Biochemist: A phenylalanine stands out near the end of this target, in a loop just after two consecutive prolines. The protein is UPF0235 protein BegalDRAFT_0095, from Gammaproteobacteria, and the binder is a nanobody, numbered sequentially along its chain.

The target sequence is: MTFYRWDGADLILSVHVQPRASQTNIVGVHQDRLKIRTTATPVDGQANAELIKLLAKTFGVAKSHITLLQGDTSREKRFKIQSPRQLPPFIEKNE

The starting nanobody is: QVQLVESGGGLVQAGDSLRLACAASGITISLAGMGWFRQAPGKEREYIARINWNGRKTYYADSVKGRYTISRDNAKNTAYLQMNSLKPEDTANYYCAAAKYTNPGDSESAYDYWGQGTQVTVSS

The two are predicted to dock like this:
């Protein structure tokens, strides 16, 4: 049960989006996905932009280092985070 | 506002056991690393134990290894420290700490939030 994997120095992150929340933040881990709530709808480019902004801050990288790999209009999304400079406690270093 | 509130301290005899609890509010500890520290009178605060976010990795200072067990109950948003075979030298103010932003080590600087402490006094 793994919501992330390492691809060399890059982190591949599987996300489940809860839309129409009062704020955008990480709320937990459920099975194979990191649950993130967002103020936007998942079928909207604003949801992806808000998620990228949150992930950039969380992993200490510029927004351009984050790529949406899958789930452009889906609640189930996958992101690539290039060479994260910080890791929150729920992500372990690649060893 | 994030608060960590320790409880379960008290006065006990050498050889006794105590269980400390750290109840968290304003933070979801299931996403955080948790640690326990202690400070004896006139000494620097020292690292005792830490537990990773999902509870699968625990770490202990040599001074307490084998006698103390750190645990967490993420459903109750609470961390615990079970202290067995207590000695007078375990007398200290015990602090709970949470690391929200990075994986912590044994350094105080890795922890973002701290409780006010609970006193444990072990008489001989």
């Amino acid at each position: 049960m793994t919501f992330y994997r390492w691809d060399g120095a890059d982190l591949i992150l599987s996300v489940h989006v809860q839309p129409r929340a009062s704020q955008t933040n990480i709320v937990g881990v459920h099975q194979d996905r990191l649950k993130i709530r967002t103020t936007a709808t998942p079928v909207d480019g604003q949801a992806n932009a808000e998620l990228i902004k949150l992930l950039a801050k969380t992993f200490g990288v510029a927004k351009s280092h984050i790529t949406l790999l899958q789930g452009d209009t889906s609640r189930e999304k996958r992101f690539k985070i290039q060479s994260p400079r910080q890791l929150p406690p729920f992500i372990e270093k690649n060893e | 506002q994030v608060q960590l509130v320790e409880s379960g301290g008290g006065l006990v005899q050498a050889g006794d056991s105590l269980r400390l609890a750290c109840a968290a509010s304003g933070i979801t500890i299931s996403l955080a690393g948790m640690g326990w520290f202690r400070q004896a009178p006139g000494k620097e605060r020292e690292y005792i134990a830490r537990i990773n976010w999902n509870g699968r990795k625990t770490y202990y200072a040599d001074s307490v290894k084998g006698r103390y067990t750190i645990s967490r109950d993420n459903a109750k948003n609470t961390a615990y420290l079970q202290m067995n075979s207590l000695k007078p030298e375990d007398t200290a103010n015990y602090y709970c700490a949470a690391a929200k932003y990075t994986n912590p080590g044994d350094s105080e600087s890795a922890y973002d939030y701290w409780g006010q402490g609970t006193q444990v006094t072990v008489s001989s």

Structural biologist: Every structure and outcome here is a computed prediction, untested by experiment. The starting design has no reliable placement on the target, and it is the current lead until a candidate outperforms it.

Biochemist: Take K100→M in the nanobody's CDR3, where the lysine has no dependable contacts. Is that bad news for predicted binding?

Structural biologist: Yes, it does worse. The methionine removes a charge, but the nanobody remains unplaced, so contacts offer no explanation.

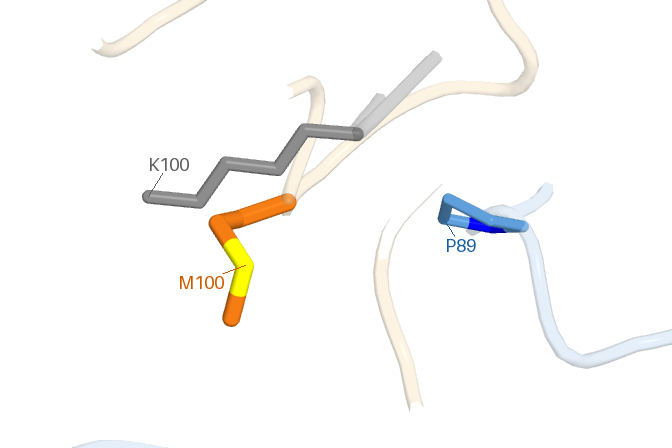
K100→M near target P89, with the old side chain gray, the new one orange and target residues blue. The close-ups each come from a single predicted structure, whose polar contacts are dashed; the text goes by what most predictions agree on, which may be fewer bonds.

Biochemist: Next come N52→H and K57→R in CDR2, with N103→M in CDR3, all without known contacts. What is the expected outcome?

Structural biologist: Likely impaired binding. There is still no convincing complex, and the edits cannot be judged separately.

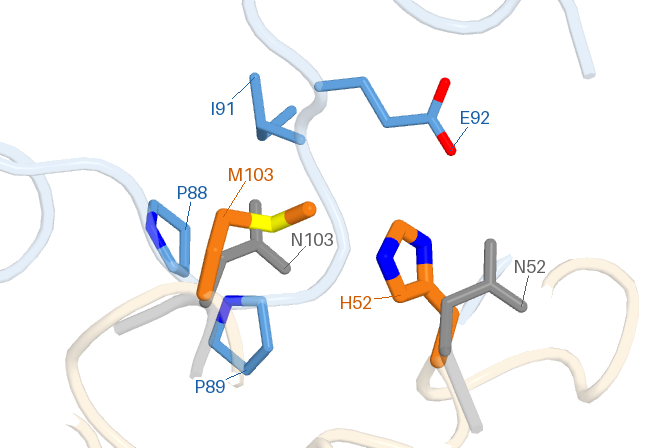
N103→M and N52→H with target P88, P89, I91 and E92.

Biochemist: T102 in CDR3 has no established partner either. What happens to predicted binding with T102→D?

Structural biologist: It goes down. The aspartate adds a negative charge, but without a settled orientation the cause is unclear.

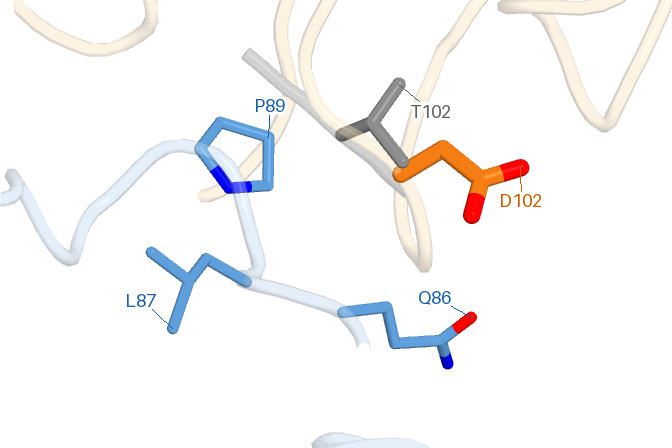
T102→D with target Q86, L87 and P89.

Biochemist: True or false: with T102→I at that same position, predicted binding falls below the current lead's.

Structural biologist: False, it improves, and this candidate becomes the current lead. The nanobody now docks, with I102 brushing target Q86, L87 and P89. Replacing a hydroxyl with branched hydrocarbon plausibly suits this leucine- and proline-rich loop.

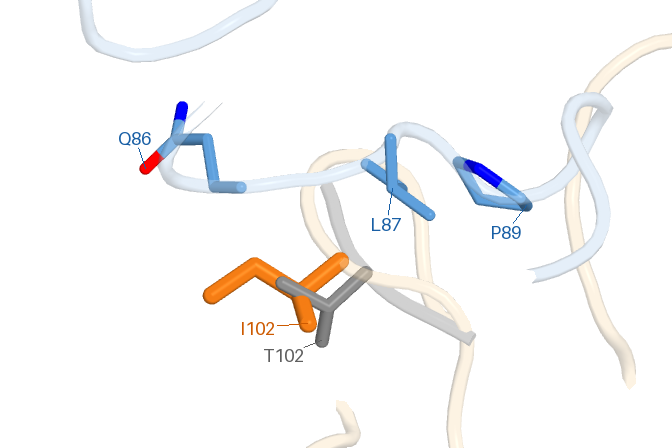
T102→I with target Q86, L87 and P89.

Biochemist: Now A32→Y in CDR1, R56→L and N103→D. A32 grazes target P89, and R56 has no lasting contact. N103 rests against P89 and hydrogen-bonds to the backbones of target L87 and I91. Is this bad news?

Structural biologist: Yes, predicted binding is far worse, and the docking becomes unreliable. Aspartate lacks asparagine's side-chain hydrogen-bond donor, which could matter beside I91, though the other edits may contribute.

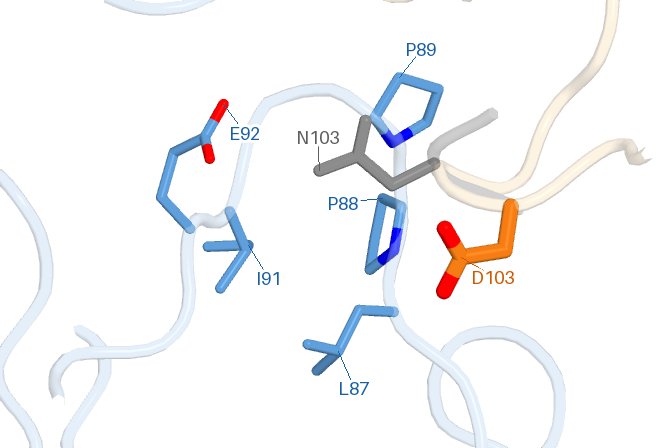
N103→D with target L87, P88, P89, I91 and E92.

Biochemist: In CDR1, L31 lies against target I26, V27, G28 and F90, while A32 and G33 skim P89. Give me the expected outcome of L31→F, A32→D and G33→Y.

Structural biologist: Likely much impaired, with no trustworthy complex. Enlarging three consecutive residues may crowd the interface, but no single edit can be blamed.

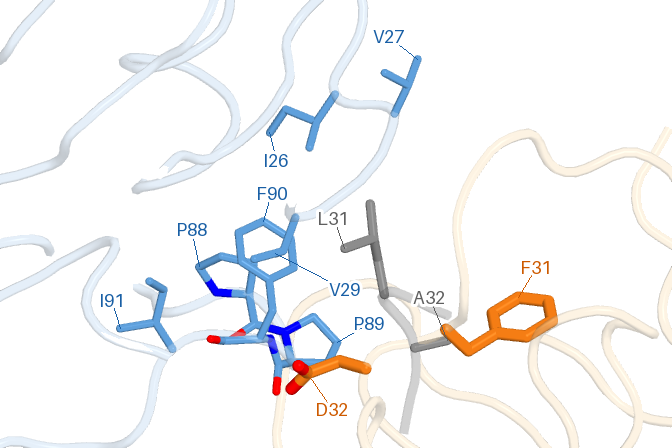
L31→F and A32→D laid onto the earlier design's pose, with target I26, V27, V29 and P88 through I91.

Biochemist: What happens with L31→F, A32→Y and A99→T? The leucine has those same neighbors, and both alanines lightly touch target P89.

Structural biologist: Predicted binding drops sharply, and the placement is lost. All three side chains grow, so crowding is again a possibility.

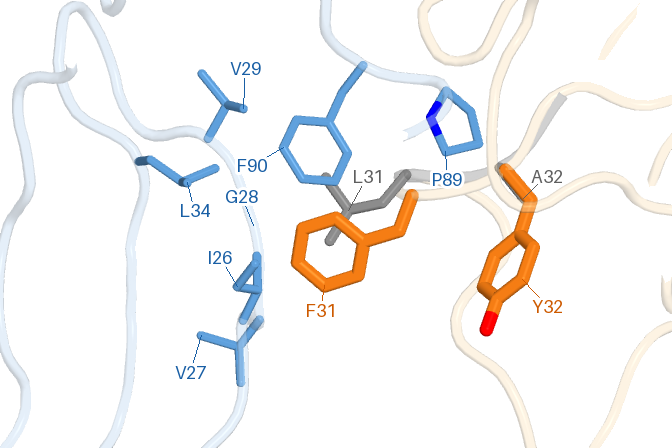
L31→F and A32→Y laid onto the earlier design's pose, with target I26 through V29, L34, P89 and F90.

Biochemist: G33 and K100 only graze target P89, and Y59 in CDR2 has no stable partner. True or false: G33→M, Y59→W and K100→V together weaken predicted binding.

Structural biologist: False, it improves, and all three enter the current lead. M33 and V100 still just graze P89, W59 finds no partner, and L31 loses target V27. The contacts do not explain the gain.

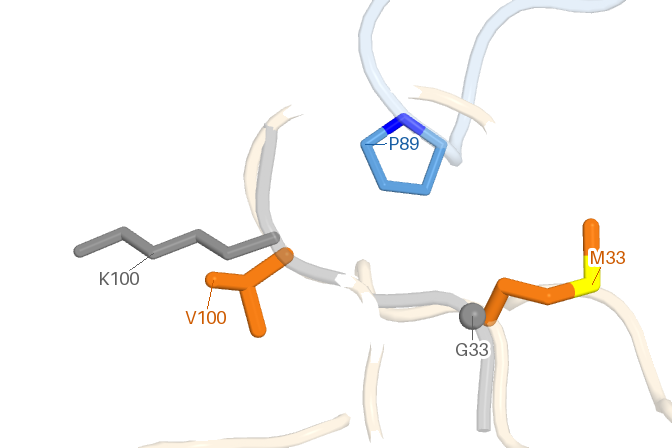
G33→M and K100→V with target P89.

Biochemist: V100 skims target P89, I102 now leans on Q86, and S107 makes no regular contact. Are V100→K, I102→T and S107→E bad news?

Structural biologist: Yes, expected binding is far worse, with no reliable docking. Two edits undo changes from improved candidates. Losing I102 is a reasonable suspect, since it first brought a defined placement, but it is not tested alone here.

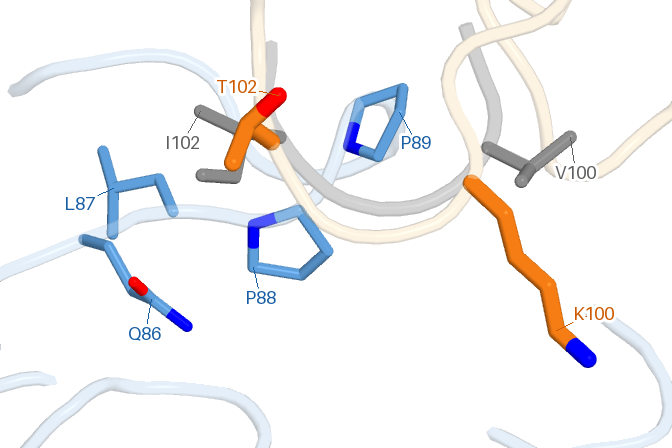
I102→T and V100→K with target Q86 through P89.

Biochemist: What is the expected outcome of L31→F by itself? The leucine sits against target G28 and F90.

Structural biologist: Likely much impaired, and the complex is no longer well defined. This edit alone suffices. Both residues are hydrophobic, so I infer that the broad, rigid ring fits poorly where leucine nestles.

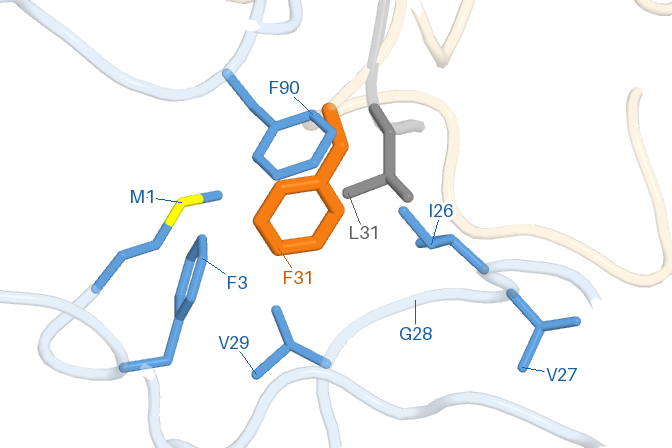
L31→F with target M1, F3, I26 through V29 and F90.

Biochemist: What happens when L31→F joins I102→T and N103→G? The old residues meet target G28 and F90, Q86, and L87, P89 and I91, respectively.

Structural biologist: Predicted binding falls steeply, without a credible placement. Since L31→F does that alone, we learn little about the other two.

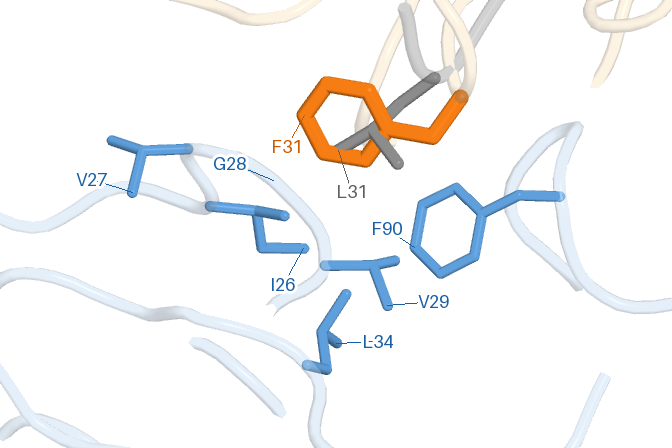
L31→F with target I26 through V29, L34 and F90.

Biochemist: N52 brushes target E92, V100 brushes P89, and N103 keeps its hydrogen bonds to L87 and I91. True or false: N52→M, V100→T and N103→P weaken predicted binding.

Structural biologist: True, by a wide margin, and the docking is lost. Proline has no backbone NH and restricts the loop's shape, which could disrupt the pairing with L87. The other edits remain possible culprits.

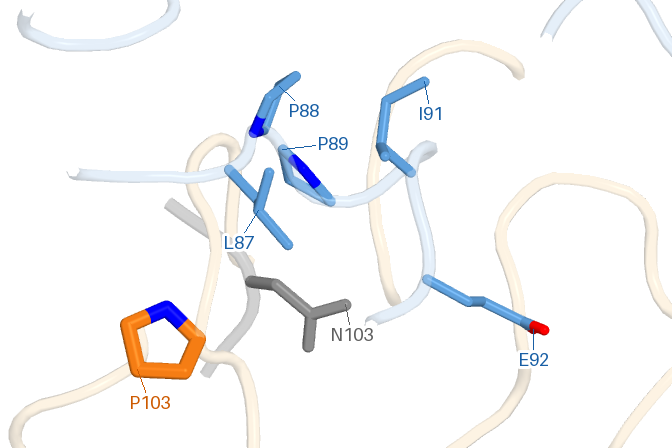
N103→P laid onto the earlier design's pose, with target L87, P88, P89, I91 and E92.

Biochemist: Are W59→Y, V100→L and I102→T bad news? W59 has no lasting contact, V100 grazes target P89, and I102 rests on Q86.

Structural biologist: Yes, predicted binding is worse, and the nanobody repositions. L100 meets target I26, T102 skims P89, and Y59 stays free. Nanobody T28 pairs backbones with target V27, and L31 gains F3 and V29. However, W53 leaves target V29, and N103 loses its bonds to L87 and I91. The new contacts apparently fail to compensate.

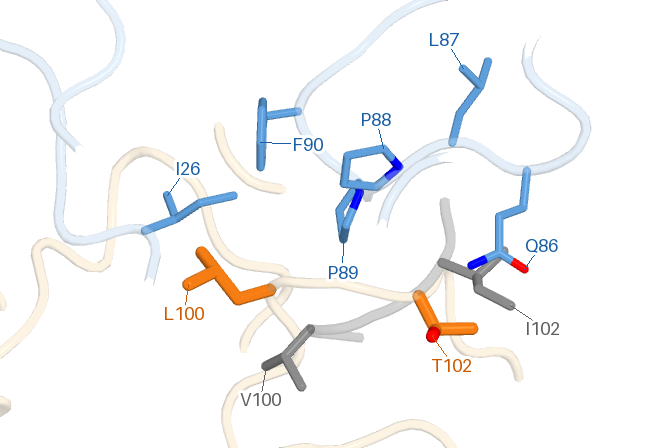
V100→L and I102→T with target I26 and Q86 through F90.

Biochemist: In CDR2, W53 lies against target F3, V29 and F90, and K57 grazes E92. In CDR3, Y101 brushes L87, P88 and P89. What is the expected outcome of W53→Y, K57→L and Y101→K?

Structural biologist: Likely much improved, and all three join the current lead. Y53 keeps only F90, while K101 brushes the same residues as before. L57 and W59 now press against target E92, and N103 hydrogen-bonds to it. The smaller ring may let CDR2 settle toward E92, but the credit cannot be divided.

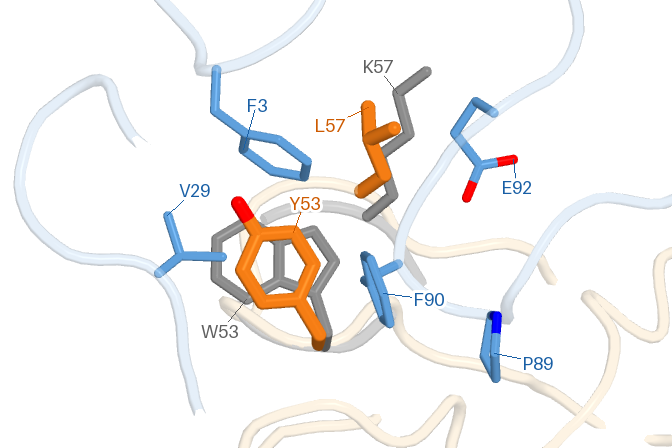
W53→Y and K57→L with target F3, V29, P89, F90 and E92.

Biochemist: What happens with L31→V, Y53→Q and I102→M? L31 touches target G28 and F90, Y53 also touches F90, and I102 meets Q86.

Structural biologist: Predicted binding plunges, leaving no dependable complex. Shortening one partner of F90 and making the other nonaromatic may strip away its cover, though the methionine could matter too.

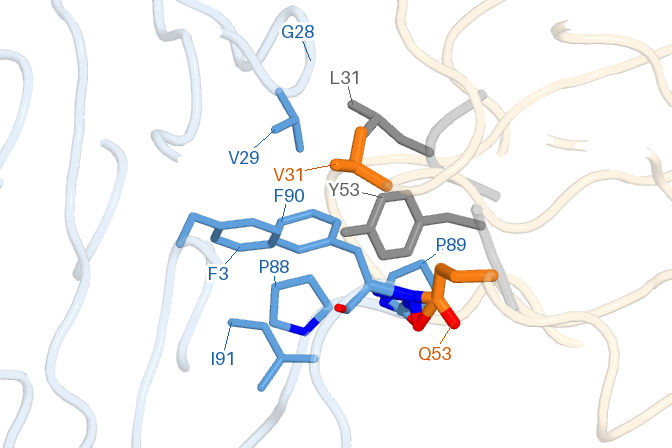
L31→V and Y53→Q with target F3, G28, V29 and P88 through I91.

Biochemist: True or false: L31→F alone weakens predicted binding in this current lead, where leucine still contacts target G28 and F90.

Structural biologist: True, greatly, and the placement is lost again. The same result in two backgrounds supports a shape requirement at this position.

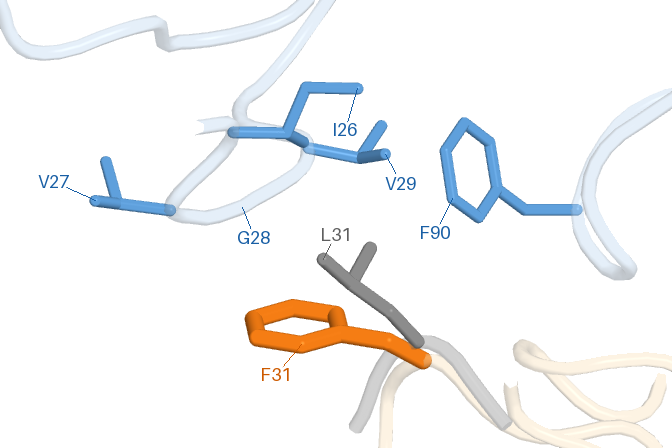
L31→F with target I26 through V29 and F90.

Biochemist: Are L31→M, Y53→W and N103→R bad news? The first two positions flank target F90, while N103 touches L87 and P89 and hydrogen-bonds to L87, I91 and E92.

Structural biologist: Yes, expected binding is far worse, with no settled docking. Arginine could in principle pair with E92, but may be too long to preserve asparagine's bonds. The accompanying edits leave that uncertain.

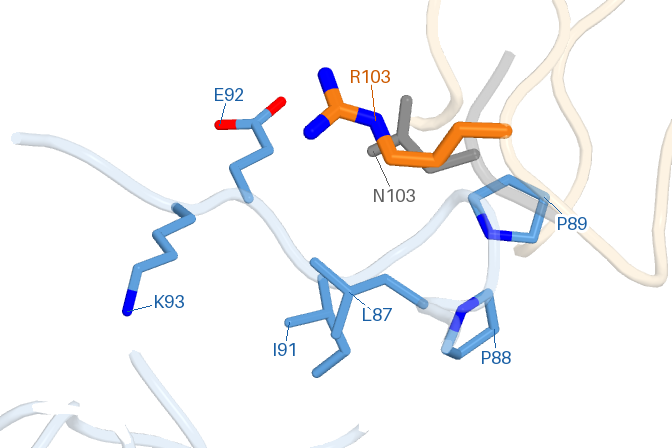
N103→R with target L87, P88, P89, I91, E92 and K93.

Biochemist: Give me the expected outcome of Y53→W, K101→Y and I102→S. Y53 meets target F90, K101 skims L87 through P89, and I102 meets Q86.

Structural biologist: Likely much impaired, with the nanobody seated differently. W53 touches F90 and E92, and S102 grazes L87 through P89. Y101 moves to target N25, I26, L54 and T58, hydrogen-bonding to the I26 backbone. Nanobody T28 gains target V27 and G28, and L31 gains F3. But L57 and W59 leave E92, and N103 loses its backbone bond with L87. Again, trading away the loop contacts seems costly.

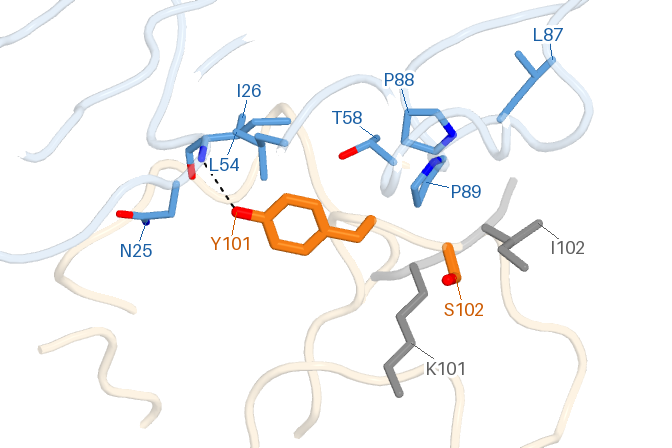
K101→Y and I102→S with target N25, I26, L54, T58 and L87 through P89.

Biochemist: What happens with K101→M alone? The lysine only brushes target L87, P88 and P89.

Structural biologist: Predicted binding drops sharply, and no reliable placement remains. Such light contacts do not explain it. Lysine's polar tip may help here, although earlier leads dock with tyrosine, so a charge is not always required.

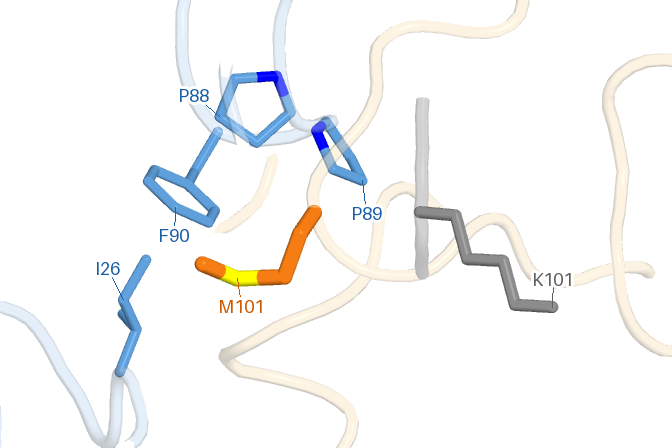
K101→M laid onto the earlier design's pose, with target I26, P88, P89 and F90.

Biochemist: Which design comes out best overall?

Structural biologist: The current lead, carrying G33→M, W53→Y, K57→L, Y59→W, K100→V, Y101→K and T102→I. Its predicted binding is far better than the start's, with moderate confidence in the interface.

Its sequence is: QVQLVESGGGLVQAGDSLRLACAASGITISLAMMGWFRQAPGKEREYIARINYNGRLTWYADSVKGRYTISRDNAKNTAYLQMNSLKPEDTANYYCAAAVKINPGDSESAYDYWGQGTQVTVSS

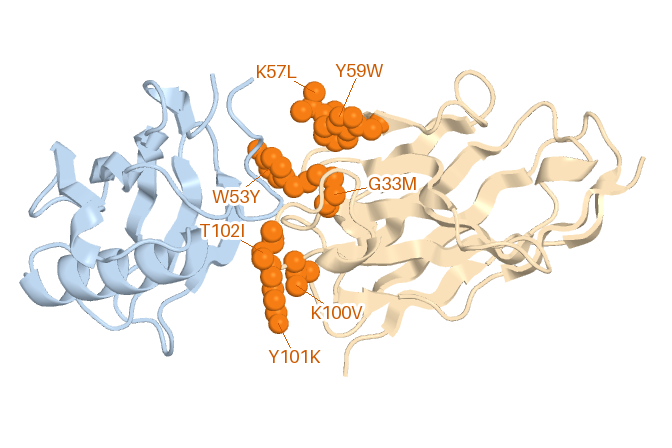
The whole final complex, with the target pale blue, the binder pale orange and side chains that differ from the start as orange spheres.

Biochemist: So what does this target want from a binder?

Structural biologist: The predictions favor a grip on its loop from Q86 to E92. Target F90 takes nonpolar cover from a leucine at nanobody position 31, which also meets G28, and an aromatic ring at 53, tyrosine in the best design. Isoleucine at 102, against Q86, is the one gain shown by a single edit. A compact amide at 103 lies against L87 and P89 and hydrogen-bonds to L87, I91 and E92. Every candidate replacing that asparagine does worse, though always alongside other edits. Nonpolar L57 and W59 rest against E92.

The predictions also favor keeping lysine over methionine at 101, despite its light contacts. They argue against phenylalanine at 31, aspartate at 102, and combinations that draw the nanobody toward the target's I26 and V27 strand at the expense of N103's hydrogen bonds.